Engineer: The target is dTDP-4-keto-6-deoxy-D-glucose epimerase from Actinomycetota.

Target sequence: MAELRSIGIDGAWIYQAQVHRDPRGHFVEWFKQDLIRRELGREFPIIQANISDSKRGVVRGIHFSISKEGQAKWITCASGSLYDVVIDLRPNSKTFKKWVGVEISAGSGTSILISEGLGHAFLSLEDDTTISYLLTSPYSPSEELAINPQDPEIGIIWPLDSLQFSKKDQEAPFLKDLIETLKKSPHSGLN

Starting nanobody, numbered sequentially along the chain: QVQLVESGGGLVQAGGSLRLSCTASGRTFSIAYMAWFRQAPGKERDRVSAIFWRYGSTWYHDSVKGRFTISRDNAKNTVYLQMNSLKPEDTAVYYCAAQDPLIISANDIADYWGQGTQVTVSS

Co-folded model of the target and the binder:
Amino acid sequence: MAELRSIGIDGAWIYQAQVHRDPRGHFVEWFKQDLIRRELGREFPIIQANISDSKRGVVRGIHFSISKEGQAKWITCASGSLYDVVIDLRPNSKTFKKWVGVEISAGSGTSILISEGLGHAFLSLEDDTTISYLLTSPYSPSEELAINPQDPEIGIIWPLDSLQFSKKDQEAPFLKDLIETLKKSPHSGLN
Amino acid sequence: QVQLVESGGGLVQAGGSLRLSCTASGRTFSIAYMAWFRQAPGKERDRVSAIFWRYGSTWYHDSVKGRFTISRDNAKNTVYLQMNSLKPEDTAVYYCAAQDPLIISANDIADYWGQGTQVTVSS
Repeated sequence: MAELRSIGIDGAWIYQAQVHRDPRGHFVEWFKQDLIRRELGREFPIIQANISDSKRGVVRGIHFSISKEGQAKWITCASGSLYDVVIDLRPNSKTFKKWVGVEISAGSGTSILISEGLGHAFLSLEDDTTISYLLTSPYSPSEELAINPQDPEIGIIWPLDSLQFSKKDQEAPFLKDLIETLKKSPHSGLN
Repeated sequence: QVQLVESGGGLVQAGGSLRLSCTASGRTFSIAYMAWFRQAPGKERDRVSAIFWRYGSTWYHDSVKGRFTISRDNAKNTVYLQMNSLKPEDTAVYYCAAQDPLIISANDIADYWGQGTQVTVSS
């Protein structure tokens, strides 16, 4: 049986790792290169790893890369709980503008793989929430674009009422203003 | 396994009100999210309103904000959709939907669907 579970957007999957618990705490092998190689026939070359800590109600995203190589992400929650959102930003994809939101809690063993060309956002569901993620390319500010997390055409449903955004994300353009940029991206979804 | 049963549809004149109910049975402790969708003849199915089970927050499509209210009764495993100031364009089959806890929400997918209840708003 496949260990990577499709979530209805090509290039996005959930991995549910086994959680080993005892009175001292827990242990999870949350990333395995051999899993990706076996099930997807590709490498996930880890180039950078990030963590960030957020208060309840903080939203980060929507972010995506227009670089030639693209950026894939392997994401989990190290503390607290988060609502992770994948958005299909490939104009030629059958699921263009589709989004899927997944709850990832610390200790759940849940991770999400988001392939090149997909957008990412998350909402911190409680104070002291720590997201950890692995990247296949380094952060490149000129090649990371943002779309407004409240874009009406994408229509993400956020499970908390009181949200906090960075100035950059709050002022980010709507999808309609980025269509030509997305069509020219190496990851426009011709498949 | 979760079963969803809608009730409360019917015929109403424009400006009137209806209250839809959706009762969940089976493994209801696994539900993380419930929503109402509607589908008019020849149209795609659209999400109208949603409620997140754990957090209690609600969501409304812009076309129904201020007119529709979603609520729940935890003891009865029931969600309600109070529909006020109804318009002819609200005419549709209304479906209750639910999602398991692994995927809280998605824009066009739910794990469980009811059979639907017809709402008809006469002008």

Analyst: Every structure and binding outcome here is computed, not measured.

Engineer: Would I104L, in the binder's CDR3, be expected to raise or lower binding?

Analyst: Raise it, most likely, so this becomes the reference. Isoleucine lies against target Y83 and E103; leucine meets W99 and I157 instead, keeping the backbone hydrogen bond to target G101. Binder L102 also moves from target I14 to Y83, E103 and P159, while binder I103 and S105 leave target I7 and W99. Leucine's different branching may let the loop settle better on this largely hydrophobic surface.

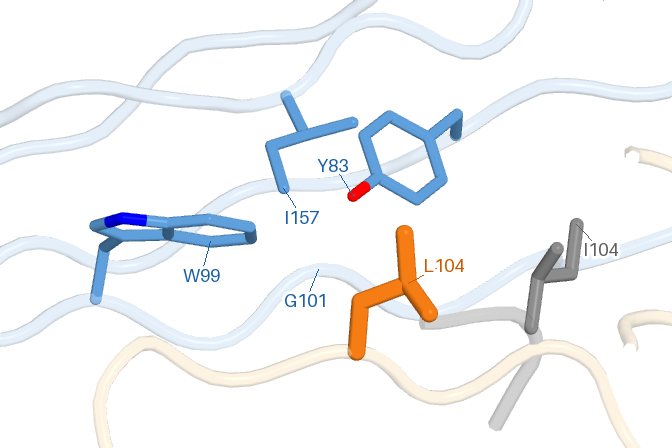
I104L near target Y83, W99, G101 and I157, with the old side chain gray, the new one orange and target residues blue. Each close-up shows one of several predicted models, with close polar atoms joined by dashes; the text follows the consensus of the predictions, so the two can differ.

Engineer: Is binding diminished by A106S, further along CDR3?

Analyst: No, it is predicted to be enhanced, and the change is kept. Alanine already touches target K98 and pairs with W99 backbone to backbone. Serine preserves both and adds hydrogen bonding to W99, plausibly the source of the gain. Binder L104 also reaches target Y83.

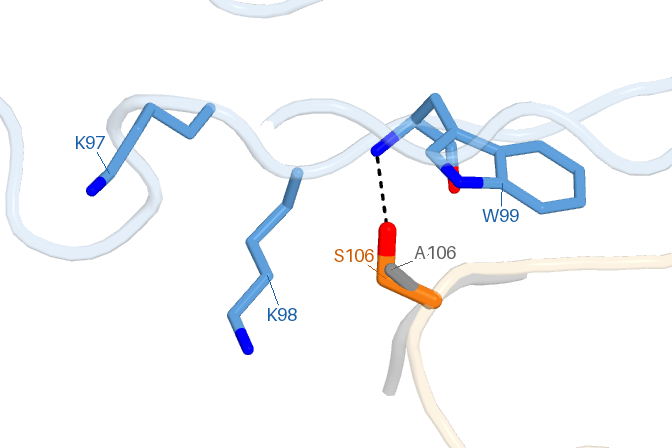
A106S beside target K97, K98 and W99.

Engineer: Does L102G/L104T make the binder stickier?

Analyst: No, far less sticky in the model. Glycine gives up L102's side-chain contacts with target Y83, E103 and P159. Threonine still touches target W99 but loses Y83 and I157. The backbone hydrogen bonds survive, suggesting that lost hydrophobic contact is the cost, though this candidate cannot apportion it between the changes.

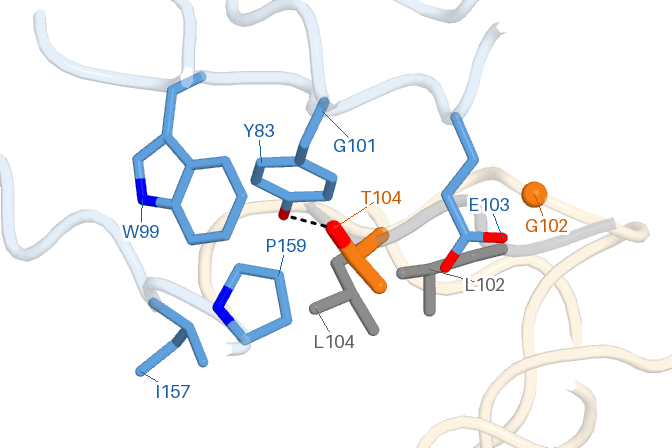
L102G/L104T with target Y83, W99, I157 and P159.

Engineer: Does L102Q show enhanced affinity over the reference?

Analyst: No, predicted affinity is greatly diminished. Glutamine keeps the backbone bond to target E103, touches V102 and hydrogen-bonds to T110, but abandons leucine's contacts with the Y83, E103 and P159 patch. The new polar bond apparently cannot pay for that.

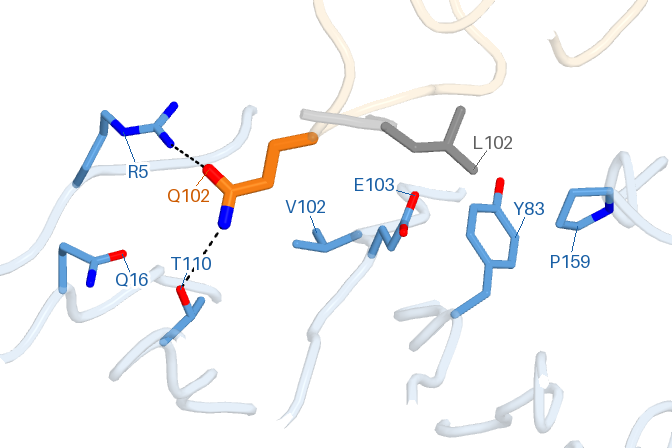
L102Q among target Y83, V102, E103, T110 and P159.

Engineer: After R54K, in CDR2, how well does it bind?

Analyst: Probably about as well as before, so the reference stands. Lysine forms a salt bridge with target E103 just as arginine does, and either positive side chain seems to serve.

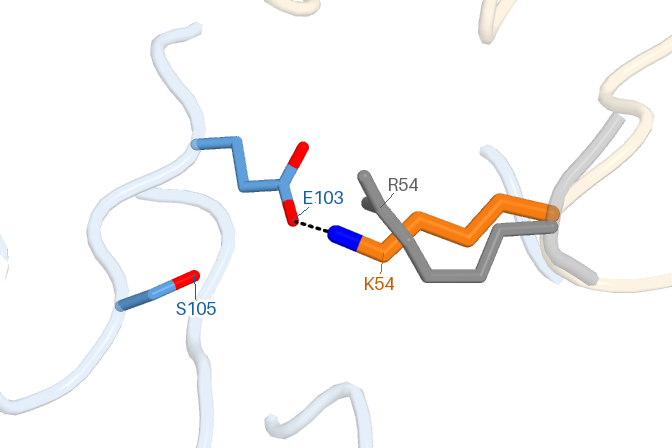
R54K near target E103 and S105.

Engineer: Would L102G alone be expected to raise or lower binding?

Analyst: Lower it sharply, most likely. The backbone bond to target E103 remains, but no side chain covers Y83 and P159. Binder L104 also loses target Y83, and binder I103 shifts from target V102 to I14, so leucine may brace its neighbours too. This change is enough to produce a large loss without L104T, whose own effect stays unknown.

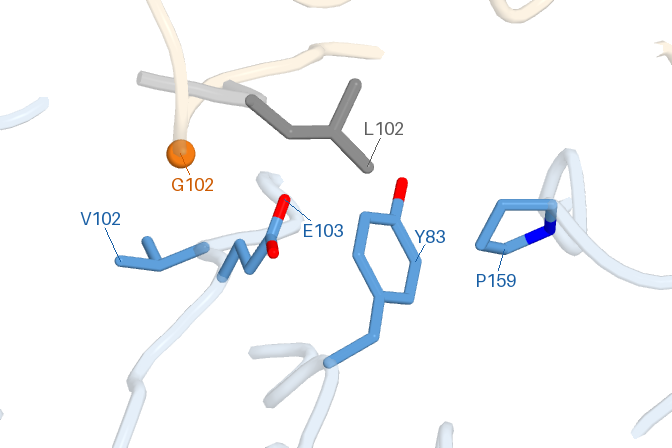
L102G with target Y83, V102, E103 and P159.

Engineer: Is binding diminished in the S106E candidate?

Analyst: Yes, greatly diminished in the prediction. Glutamate touches target K98 without forming a salt bridge, and all hydrogen bonding from this position to target W99 disappears, even the backbone pairing. A long, charged side chain probably fits poorly so close to the strand.

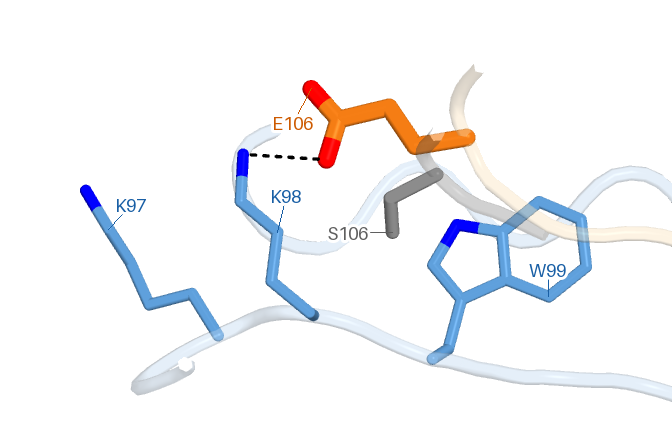
S106E beside target K97, K98 and W99.

Engineer: Does I103R, in CDR3, make the binder stickier?

Analyst: No, it is modelled as about equally sticky, and isoleucine stays. Both residues rest against target V102. Arginine's hydrocarbon stem may supply that contact, while its charge finds no partner.

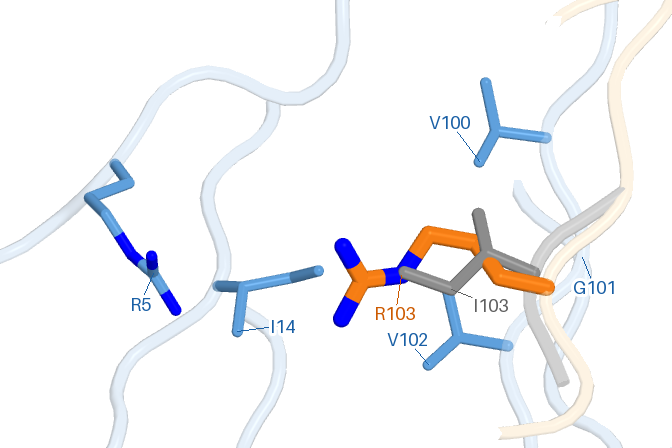
I103R near target V100, G101 and V102.

Engineer: Does Y55V/S57G, in CDR2, show enhanced affinity?

Analyst: No, predicted affinity is comparable, so neither is kept. Valine loses tyrosine's hydrogen bond to target E103 but retains L125 and L160, adds P159 and bonds through its backbone to R56. Glycine loses serine's contact with target L160 yet still bonds to P159's backbone. Binder T58 gains a backbone bond to target D161. Losses and gains may cancel.

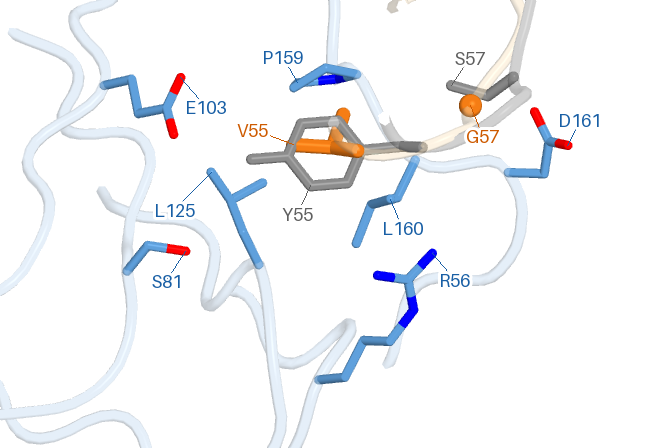
Y55V/S57G with target R56, E103, L125, P159, L160 and D161.

Engineer: After N107D, in CDR3, how well does it bind?

Analyst: Probably better than before, making this the reference. Asparagine only grazes target K98, whereas aspartate lies against it and forms a salt bridge. The two are similar in size, so the negative charge is the likely reason.

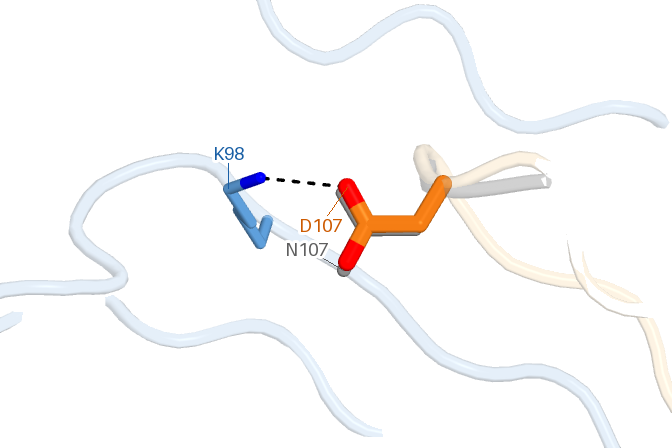
N107D beside target K98.

Engineer: Would S57E/D107E be expected to raise or lower binding?

Analyst: Lower it greatly, most likely. E107 preserves the salt bridge to target K98. E57 gains one with target R56, but loses serine's hydrogen bond to P159's backbone and brings its negative charge close to D161. Binder Y55 also loses target R56 and L160. The contacts make S57E the likelier culprit, though neither change is tried alone.

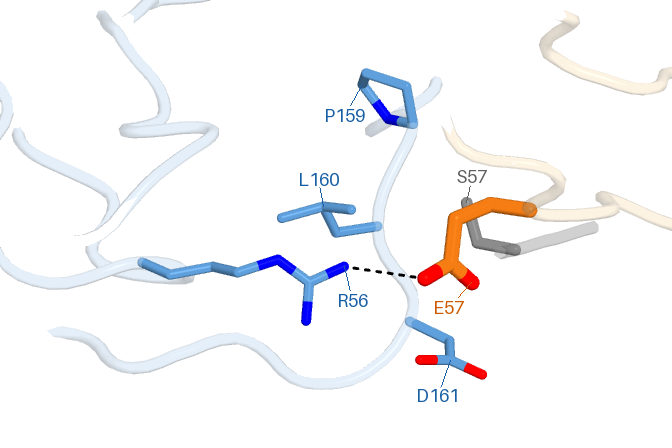
S57E with target R56, P159, L160 and D161.

Engineer: Is binding diminished in the S106H candidate?

Analyst: Yes, the model has it diminished. Histidine still touches target K98 and W99 and keeps the backbone pairing, but loses serine's additional bond to W99's backbone. Binder D107 also sits less snugly against target K98. Taken with alanine and glutamate, this suggests the site prefers a small hydroxyl-bearing residue.

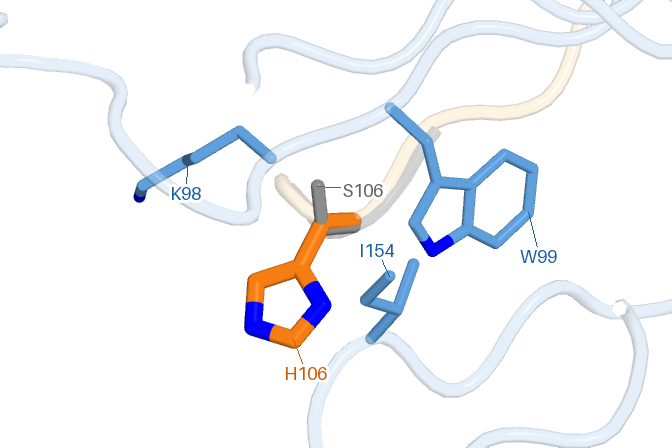
S106H near target K98, W99 and I154.

Engineer: Does G56D, in CDR2, make the binder stickier?

Analyst: No, about equally sticky by prediction, so glycine stays. Either residue only brushes target D161, probably too lightly for the added charge to matter.

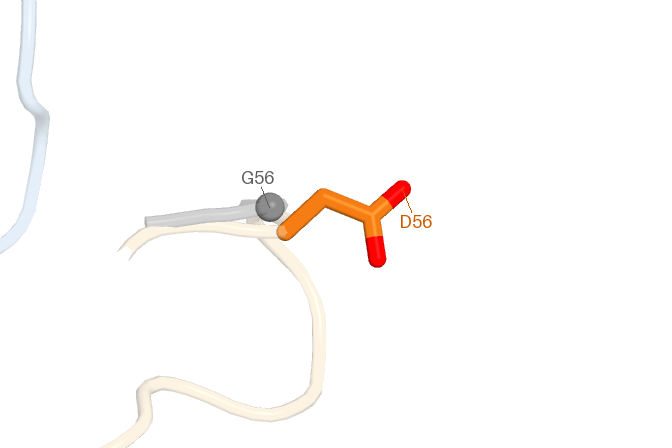
G56D, with no target residue close enough to be drawn.

Engineer: Does P101K/S105T, in CDR3, show enhanced affinity?

Analyst: Yes, predicted affinity is enhanced, and both changes enter the reference. Neither proline nor lysine at binder position 101 holds a lasting target contact, and threonine rests on target V100 as serine does. Binder T58 gains a backbone bond to target D161, while binder Y55 loses its bond to target R56 and binder D107 loosens against K98. These contacts do not clearly explain the gain, and neither change can be credited alone.

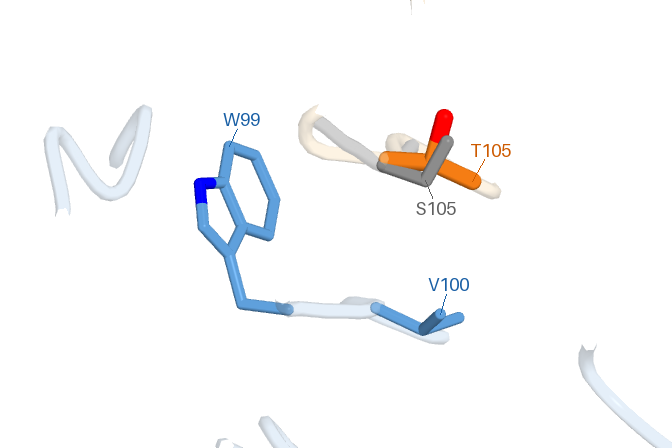
S105T beside target W99 and V100.

Engineer: After R54K/G56D, how well does it bind?

Analyst: Probably about as well as before, matching each change alone, and neither is kept. Lysine maintains the salt bridge to target E103, aspartate only skims target D161, and binder Y55's added contact with E103 brings no evident benefit.

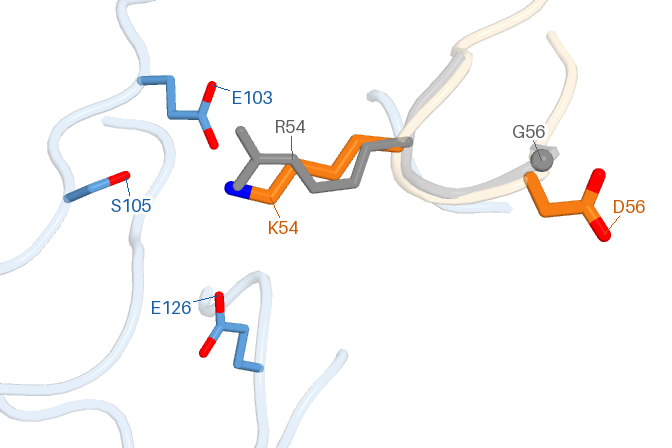
R54K/G56D near target E103, S105 and E126.

Engineer: Which design comes out best overall?

Analyst: The one carrying P101K/I104L/S105T/A106S/N107D. It is predicted to bind far better than the start, with a confidently modelled interface.

Its sequence is: QVQLVESGGGLVQAGGSLRLSCTASGRTFSIAYMAWFRQAPGKERDRVSAIFWRYGSTWYHDSVKGRFTISRDNAKNTVYLQMNSLKPEDTAVYYCAAQDKLILTSDDIADYWGQGTQVTVSS

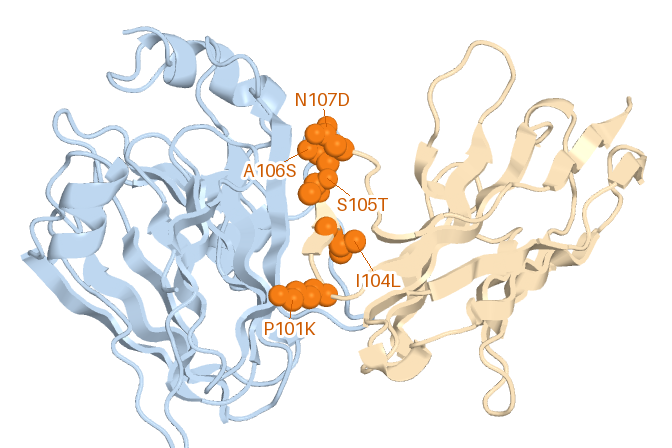
The whole final complex, with the target pale blue, the binder pale orange and side chains that differ from the start as orange spheres.

Engineer: What does this target want from a binder?

Analyst: The predictions favor a CDR3 that pairs its backbone with the target strand at W99, G101 and E103. Along that loop, they favor leucine at binder position 102 over target Y83 and P159, leucine at 104 against target Y83, W99 and I157, serine at 106 bonding to target W99, and aspartate at 107 facing target K98. K101 and T105 are favored as a pair.

In CDR2, they support a positive side chain at 54 for target E103, a hydrophobic contact from 55 to target L125 and L160, and probably a small residue at 57 beside target P159. Binder R47, F52 and W59, never varied, cover target I157 and P159. Binder positions 56 and 103 tolerate the charged replacements tried.

The predictions argue against glycine or glutamine at binder 102, against larger residues such as glutamate or histidine at 106 and, less certainly, against glutamate at 57 near target D161.